# Minibinder swaps against the Spo0A C-terminal domain-containing protein

The target is the sporulation initiation factor Spo0A C-terminal domain-containing protein from unclassified Lachnospiraceae.

Target sequence: MEKTIVSELLIRIGVNPSYRGYPYLAHIICQAASDESSPFLTSKALYQATAEYFHVSPDSIQHSIRTLLDAYWEQGNGCHFCSVTGYPNAGPLPPKEFIAVLADYMRRNKSR

Starting binder: MDIYERAEEAMSGFMPPAWAAEIVAALRKGDPDIRERMEEFLELHSEEVRARYDGLARLKALLEELSQ

Modelled complex:
């Protein structure tokens, strides 16, 4: 799974690339899309792996992603999320669910 | 147009113009956090992809100018 394709999706749904959490979010979605078995079961493992990749703490990963997504929902971008992914509502999602929905989208639209 | 204005115009081709304006304004002011974030954003894309999109190429050129 190429991160450039994930980054193009994030732009389309209205995620601002100037946030520190943006590369973290792109990486974690890319990893989640590659794990077919249990994206929800490995949230802690995904944050830890992302932290190791970027050489920062897992708390820093979690905080930066939450800050980015809080701004995303506050700015009213949920309509873009629905429009692009087909998800049935524009309400705020917790980071775990946001990641899972986009990972699912990537698997359906970017299969080998 | 100067290098900042060229970058802003080209970046508006792949992101909302308001974001491009905000990012480039921060770069003009020398914001080190935005500079680091834009360098990280460029690294998400392969060299081939960066060369293919004018907005990414112009952002790269701007960041290179700022490092001189």
């Amino acid at each position: 799974m190429e991160k450039t394709i994930v980054s193009e999706l994030l732009i389309r749904i209205g995620v601002n690339p100037s946030y520190r959490g943006y590369p973290y979010l792109a990486h974690i979605i890319c990893q989640a899309a590659s794990d077919e078995s249990s994206p929800f079961l490995t949230s802690k493992a995904l944050y830890q792996a992302t932290a190791e990749y970027f050489h920062v703490s897992p708390d820093s990963i979690q905080h930066s992603i939450r800050t980015l997504l809080d701004a995303y929902w506050e700015q009213g971008n949920g309509c873009h999320f629905c429009s692009v992914t087909g998800y049935p509502n524009a309400g705020p999602l917790p980071p775990k669910e946001f990641i899972a929905v986009l990972a699912d989208y990537m698997r359906r639209n970017k299969s080998r | 147009m100067d290098i900042y204005e060229r970058a802003e115009e080209a970046m508006s081709g792949f992101m909302p113009p308001a974001w491009a304006a905000e990012i480039v304004a921060a770069l003009r002011k020398g914001d080190p956090d935005i500079r680091e974030r834009m360098e990280e954003f460029l690294e998400l894309h392969s060299e081939e992809v960066r060369a293919r999109y004018d907005g990414l190429a112009r952002l790269k050129a701007l960041l290179e100018e700022l490092s001189q």

All structures and changes in binding described here are predictions, not measurements.

## Facing the target's Gly14–Arg20 loop

Trial 1, D33N, leaves predicted binding about the same, and the starting design remains the baseline. Aspartate and asparagine at this helix 3 position both only graze target Arg20, so the charge seems to matter little. Contacts gained elsewhere, including a salt bridge from binder Arg52 to target Glu8, bring no net benefit.

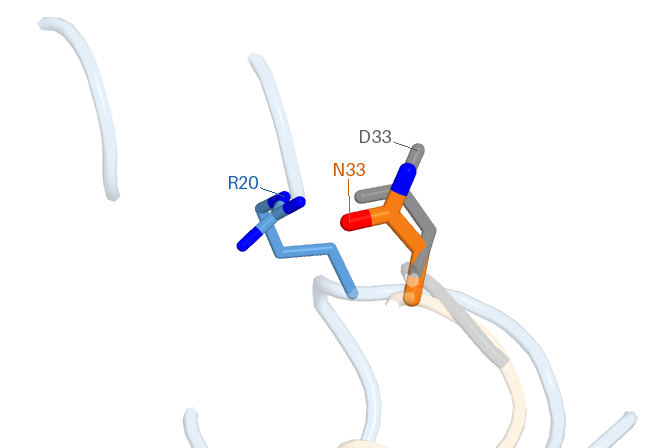
D33N near target Arg20, with the old side chain gray, the new one orange and the target residue blue. In every panel, a dashed line is a polar contact in that particular model; a bond that most other predictions lack is treated as absent in the text.

In trial 2, W19T/R37Q/M38W underperforms badly in silico. In the baseline, binder Trp19 lies across target Gly14 through Pro17, binder Arg37 hydrogen-bonds to the backbone of target Ser18, and binder Met38 rests on that serine. The variant has no reliable bound position, and no single swap can be blamed.

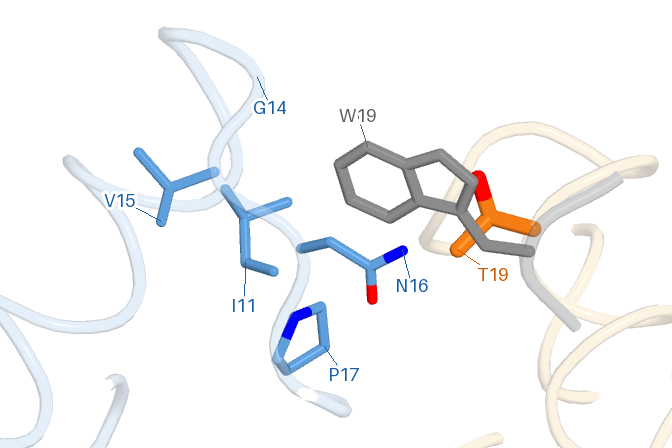
W19T overlaid on the baseline pose, with target Ile11 and Gly14 through Pro17.

## Helix 3 and the loop after it

Trial 3, L44F, is a far poorer predicted binder. Binder Leu44 sits against target Tyr22, Pro23 and Ala26. Phenylalanine is also hydrophobic, but its larger, flat ring may not fit there; the modelled complex is too uncertain to tell.

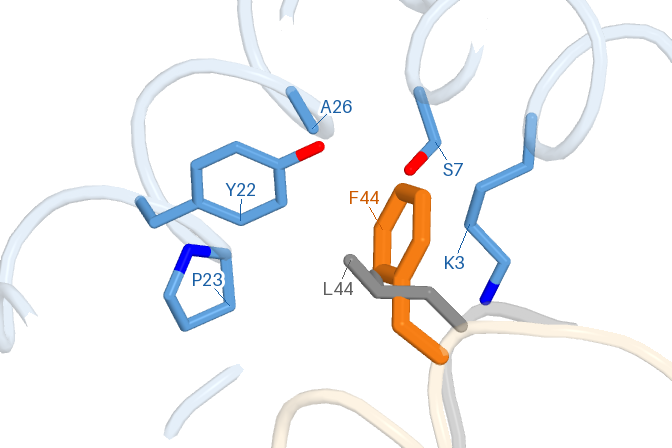
L44F beside target Tyr22, Pro23 and Ala26.

F41L, in trial 4, is predicted to weaken binding greatly. Binder Phe41 presses against the rings of target Pro17 and Tyr22, both good partners for an aromatic side chain. With leucine, no dependable complex emerges, suggesting that hydrophobicity alone is not enough.

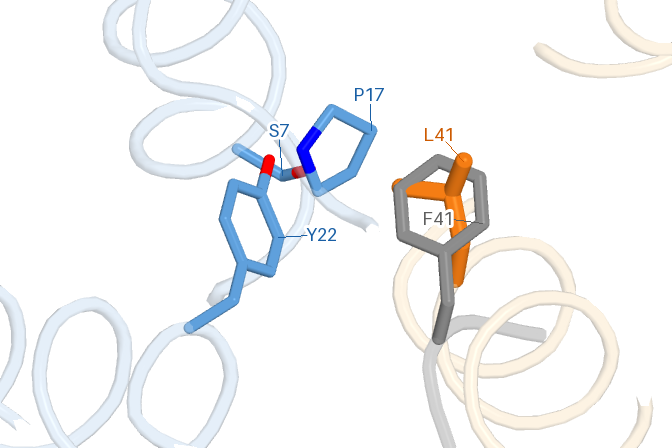
F41L with target Ser7, Pro17 and Tyr22.

Trial 5 makes the swap L44K and underperforms by a wide margin in silico. Lysine brings a charge to the largely nonpolar target patch that leucine covers, which is probably costly, although the variant cannot be placed with confidence.

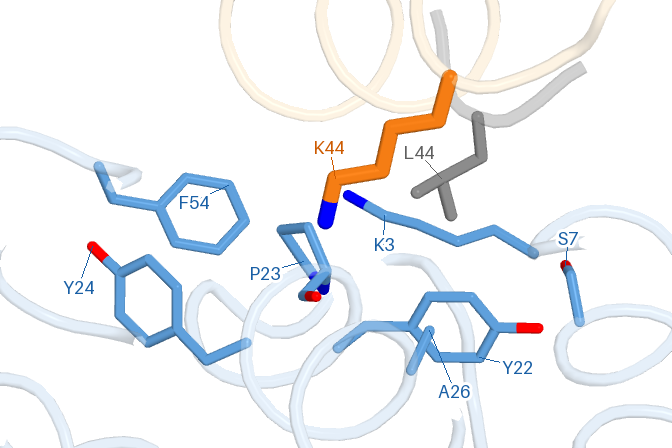
L44K overlaid on the baseline pose, near target Lys3, Tyr22, Pro23 and Ala26.

G30D/M38F/H45L makes trial 6 a much poorer predicted binder, with no trustworthy pose. Binder His45 touches target Thr4 and hydrogen-bonds to target Ser7, a bond leucine's side chain cannot make. M38F adds bulk beside target Ser18, while binder Gly30 lies in a loop without lasting target contact. The effects cannot be separated.

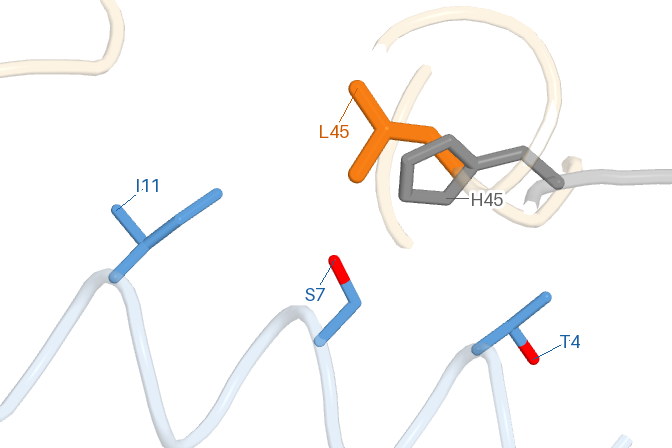
H45L near target Thr4, Ser7 and Ile11.

In trial 7, L44S is predicted to weaken binding sharply, and the docking is again uncertain. Small, polar serine probably leaves target Tyr22, Pro23 and Ala26 uncovered. Taken with phenylalanine and lysine, it suggests that both leucine's shape and its nonpolar character matter, whether for the contact or for the binder's own fold.

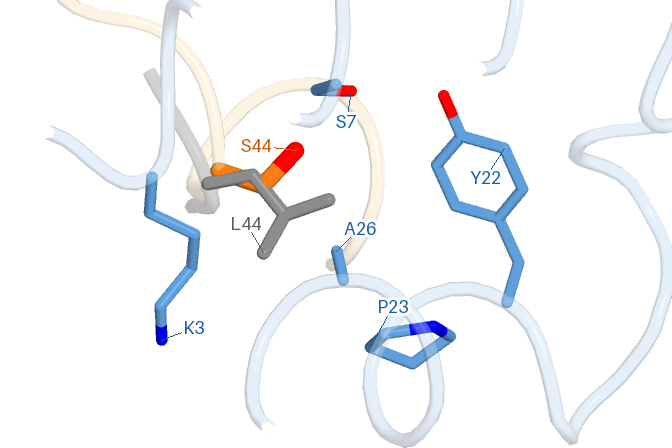
L44S facing target Tyr22, Pro23 and Ala26.

## Around target Ile11, Gly14 and Asn16

Trial 8, W19H/I23F/G30D, underperforms heavily in silico. On binder helix 2, a smaller ring replaces the tryptophan spanning target Gly14 through Pro17, and a bulkier residue replaces the isoleucine on target Ser18. The binder also loses a flexible loop glycine. Without a credible complex, the cause stays open.

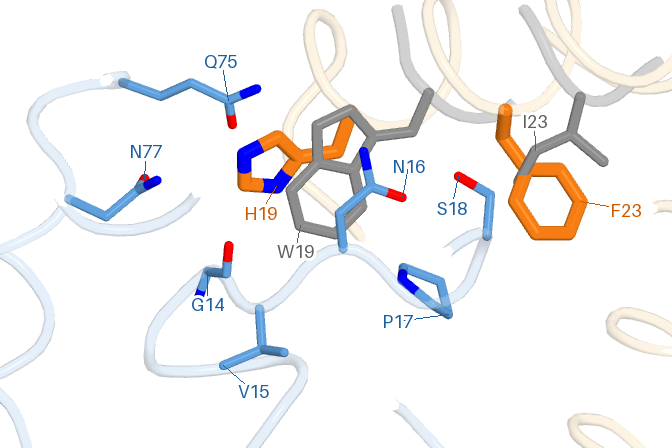
W19H/I23F along target Gly14 through Ser18.

W19L/R37Y/F41W, trial 9, is a poorer predicted binder than the baseline. Binder Leu19 touches target Ile11, Gly14 and Asn16, and binder Trp41 adds hydrogen bonds to target Ser7 and Tyr22. However, binder Tyr37 lacks arginine's bond to the target Ser18 backbone, binder Ile23 leaves that serine, and binder Leu44 leaves target Tyr22 and Pro23. These losses may outweigh the gains.

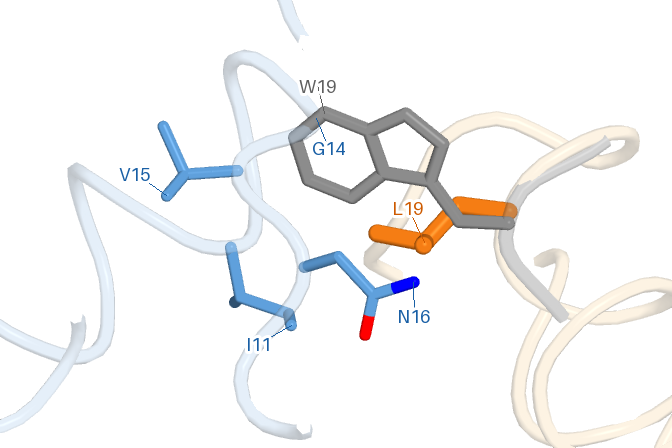
W19L with the old binder overlaid on the new pose, near target Ile11, Gly14, Val15 and Asn16.

Trial 10, F14L, performs about level with the baseline in silico and is not kept. Either side chain on binder helix 1 only brushes target Ile11, so there seems to be little contact to lose.

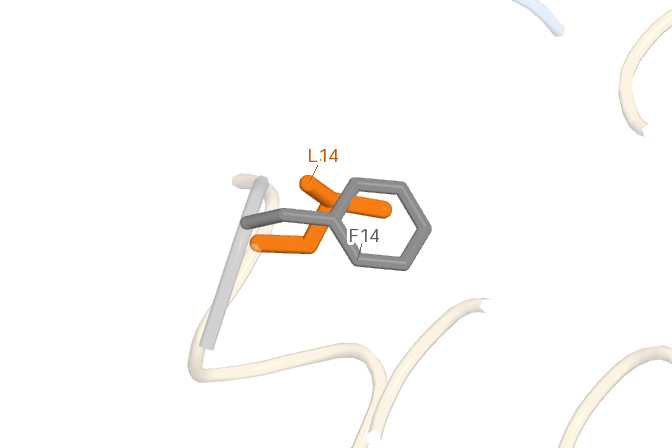
F14L, with no target residue close enough to draw.

For trial 11, F14M/M38G/F41H is predicted to weaken binding severely, and no convincing pose remains. Besides altering the marginal position 14, it removes the side chain resting on target Ser18 and puts a more polar ring where phenylalanine meets target Pro17 and Tyr22. Glycine may also destabilize binder helix 3.

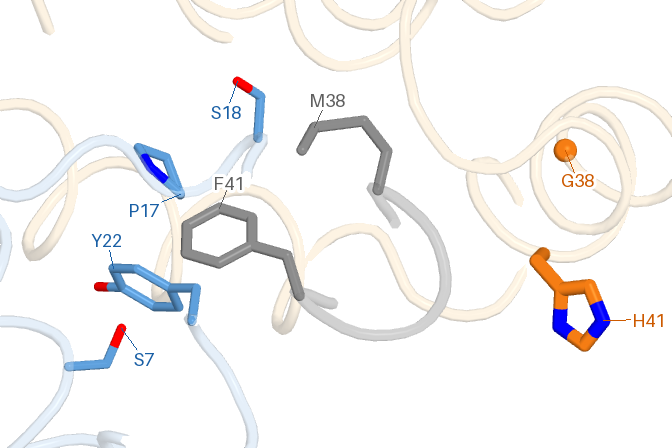
M38G/F41H overlaid on the baseline pose, with target Ser7, Pro17, Ser18 and Tyr22.

Trial 12, W19N, far outperforms the starting design in silico and becomes the baseline. Tryptophan's broad cover of the target loop gives way to a small amide that hydrogen-bonds to the backbone of target Gly14 and still touches target Asn16. Binder Phe14, Met15 and Pro16 now reach target Ile11, Pro17 and Gly14, respectively, while binder Leu44 and His45 give up some packing. Glycine leaves its backbone accessible, and a short polar partner plausibly exploits this while letting neighboring residues settle closer.

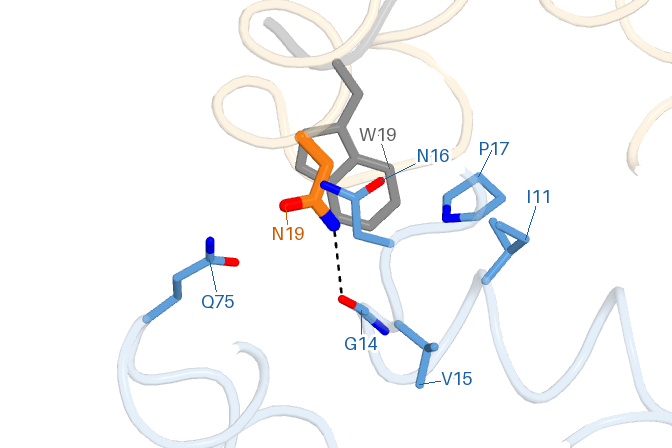
W19N against target Ile11 and Gly14 through Pro17.

In trial 13, P16Y/I23S/V49Y underperforms the new baseline in silico. Binder Tyr16 keeps proline's contact with target Gly14 and hydrogen-bonds to target His80 and the target Arg12 backbone. Binder Ser23 trades packing against target Pro17 and Ser18 for bonds to target Asn16 and Ser18, and binder Tyr49 leans on target Glu8. Binder Phe14 loses target Ile11. The added hydrogen bonds, which compete with water, may not repay the lost nonpolar contact.

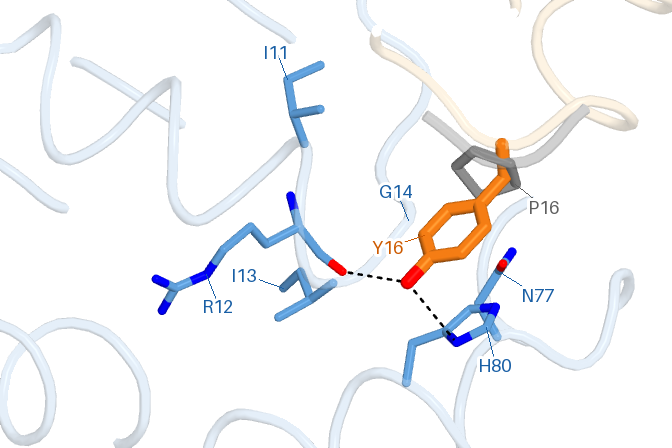
P16Y near target Arg12, Gly14 and His80.

E5D/E22Q/K29R makes trial 14 a better predicted binder, and all three swaps join the baseline. Only binder position 22 steadily contacts the target, hydrogen-bonding to its Asn16 as either glutamate or glutamine. Elsewhere, binder His45 regains target Thr4 and binder Ile23 loses target Ser18. A neutral amide may suit the site better, but the contacts do not clearly explain the gain, and no swap is tested alone.

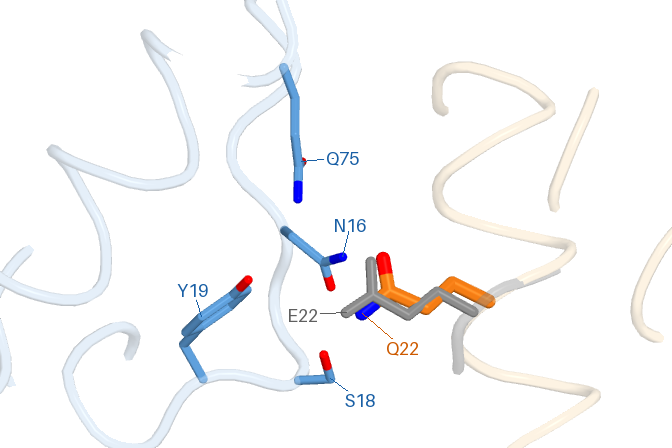
E22Q beside target Asn16, Ser18, Tyr19 and Gln75.

Trial 15, N19T/F41T/H45Y, is predicted to weaken binding substantially. Binder Thr19 still touches target Asn16 but lacks the bond to target Gly14. Binder Thr41 bonds to the backbone of target Pro17, yet no longer reaches target Ile11 or Tyr22, while binder Tyr45 preserves the bond to target Ser7. The losses at positions 19 and 41 are plausible causes.

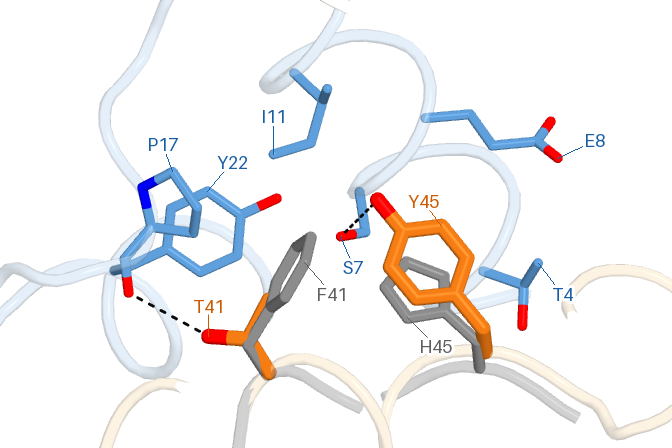
F41T/H45Y with target Ser7, Glu8, Ile11, Pro17 and Tyr22.

With Q22L, trial 16 is a far poorer predicted binder. Leucine cannot replace glutamine's hydrogen bond to target Asn16 and finds no stable contact of its own. As a lone swap, it points to that polar link being important.

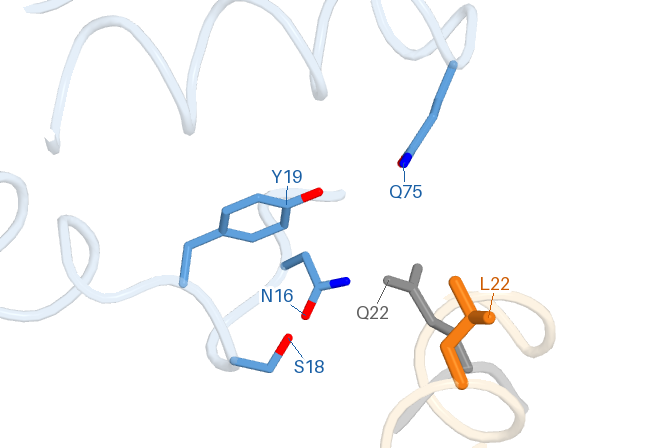
Q22L near target Asn16, Ser18 and Tyr19.

## The surface around target Pro17

M15I, in trial 17, underperforms markedly in silico. From its loop, binder Met15 touches both target Ile11 and Pro17, whereas isoleucine keeps only Ile11. Binder His45 also slips off target Thr4. Methionine's long, flexible chain probably spans a distance that the shorter, branched one cannot.

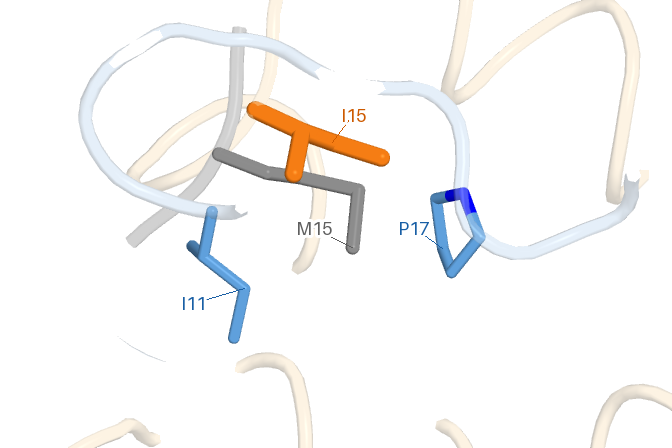
M15I with target Ile11 and Pro17.

Trial 18, N19W/R29K/H45F, is a much poorer predicted binder. The restored tryptophan covers the target loop again but drops the bond to its Gly14, and binder Met15, Pro16 and Gln22 lose their links to target Ile11, Gly14 and Asn16, respectively. Binder Phe45 cannot hydrogen-bond to target Ser7, and position 29 stays off the interface. This resembles trial 12 in reverse, though the other swaps may contribute.

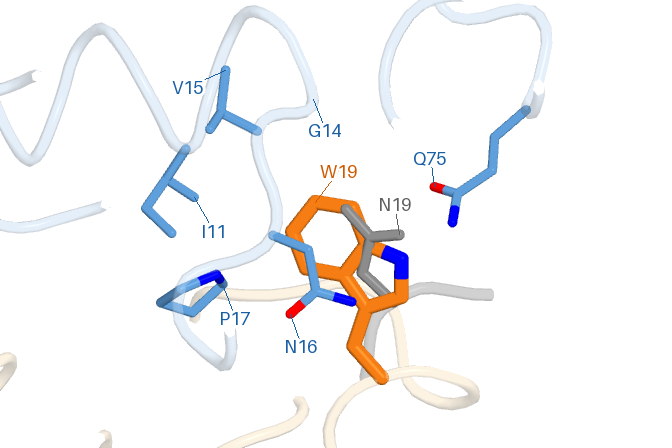
N19W over target Ile11 and Gly14 through Pro17.

In trial 19, F41L on the current baseline is predicted to weaken binding greatly. Leucine holds on to target Pro17 and Tyr22 but misses target Ile11. Hydrogen bonds from binder Arg37 to the target Ser18 backbone and from binder Tyr53 to target Glu8 also disappear. Together with trial 4, this suggests that the phenyl ring helps seat the wider interface.

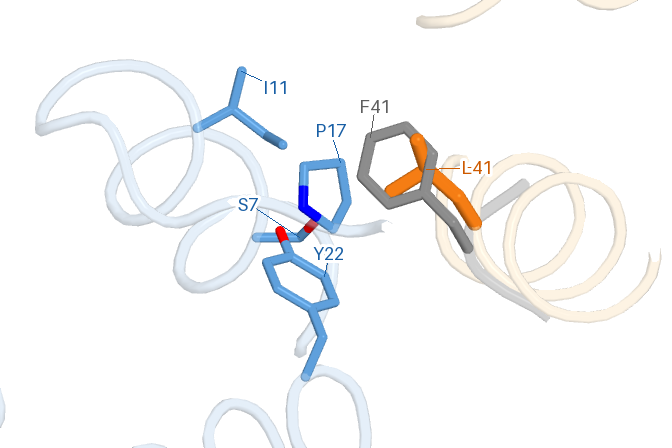
F41L among target Ser7, Ile11, Pro17 and Tyr22.

## The whole interface

The best design comes from trial 14. It carries E5D/W19N/E22Q/K29R, has a confidently modelled interface, and is a far better predicted binder than the start.

Final binder: MDIYDRAEEAMSGFMPPANAAQIVAALRRGDPDIRERMEEFLELHSEEVRARYDGLARLKALLEELSQ

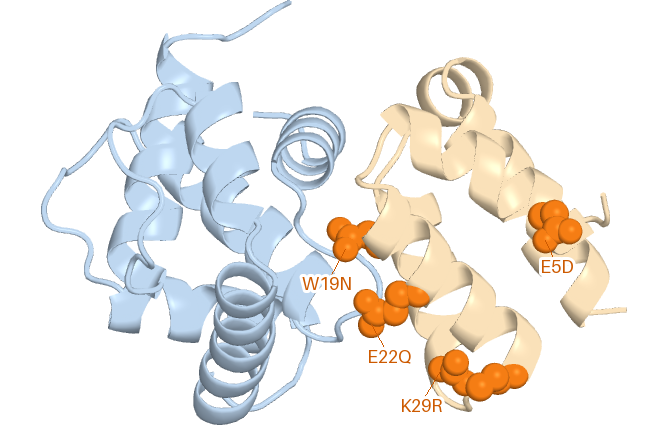
The final complex, with the target pale blue, the binder pale orange and the side chains changed from the start as orange spheres.

Along the target's loop, the predictions favor amides on binder helix 2: Asn19 to bond with the backbone of target Gly14, and Gln22 to bond with target Asn16. W19N is the only gain traced to a single swap.

For the nonpolar surface, they favor closely matched shapes: a flexible methionine at binder position 15 across target Ile11 and Pro17, phenylalanine at 41 among target Ile11, Pro17 and Tyr22, and leucine at 44 against that tyrosine. They also support keeping binder Arg37 and His45 as hydrogen-bond partners for target Ser18 and Ser7, and binder Ile23 and Met38 against target Pro17, although these positions change only in combined swaps.

The predictions argue against tryptophan at binder position 19, leucine at 22 or 41, isoleucine at 15, and aromatic, charged or small polar replacements at 44. Extra hydrogen bonds bring no predicted benefit when they come with losses like those in trials 9 and 13.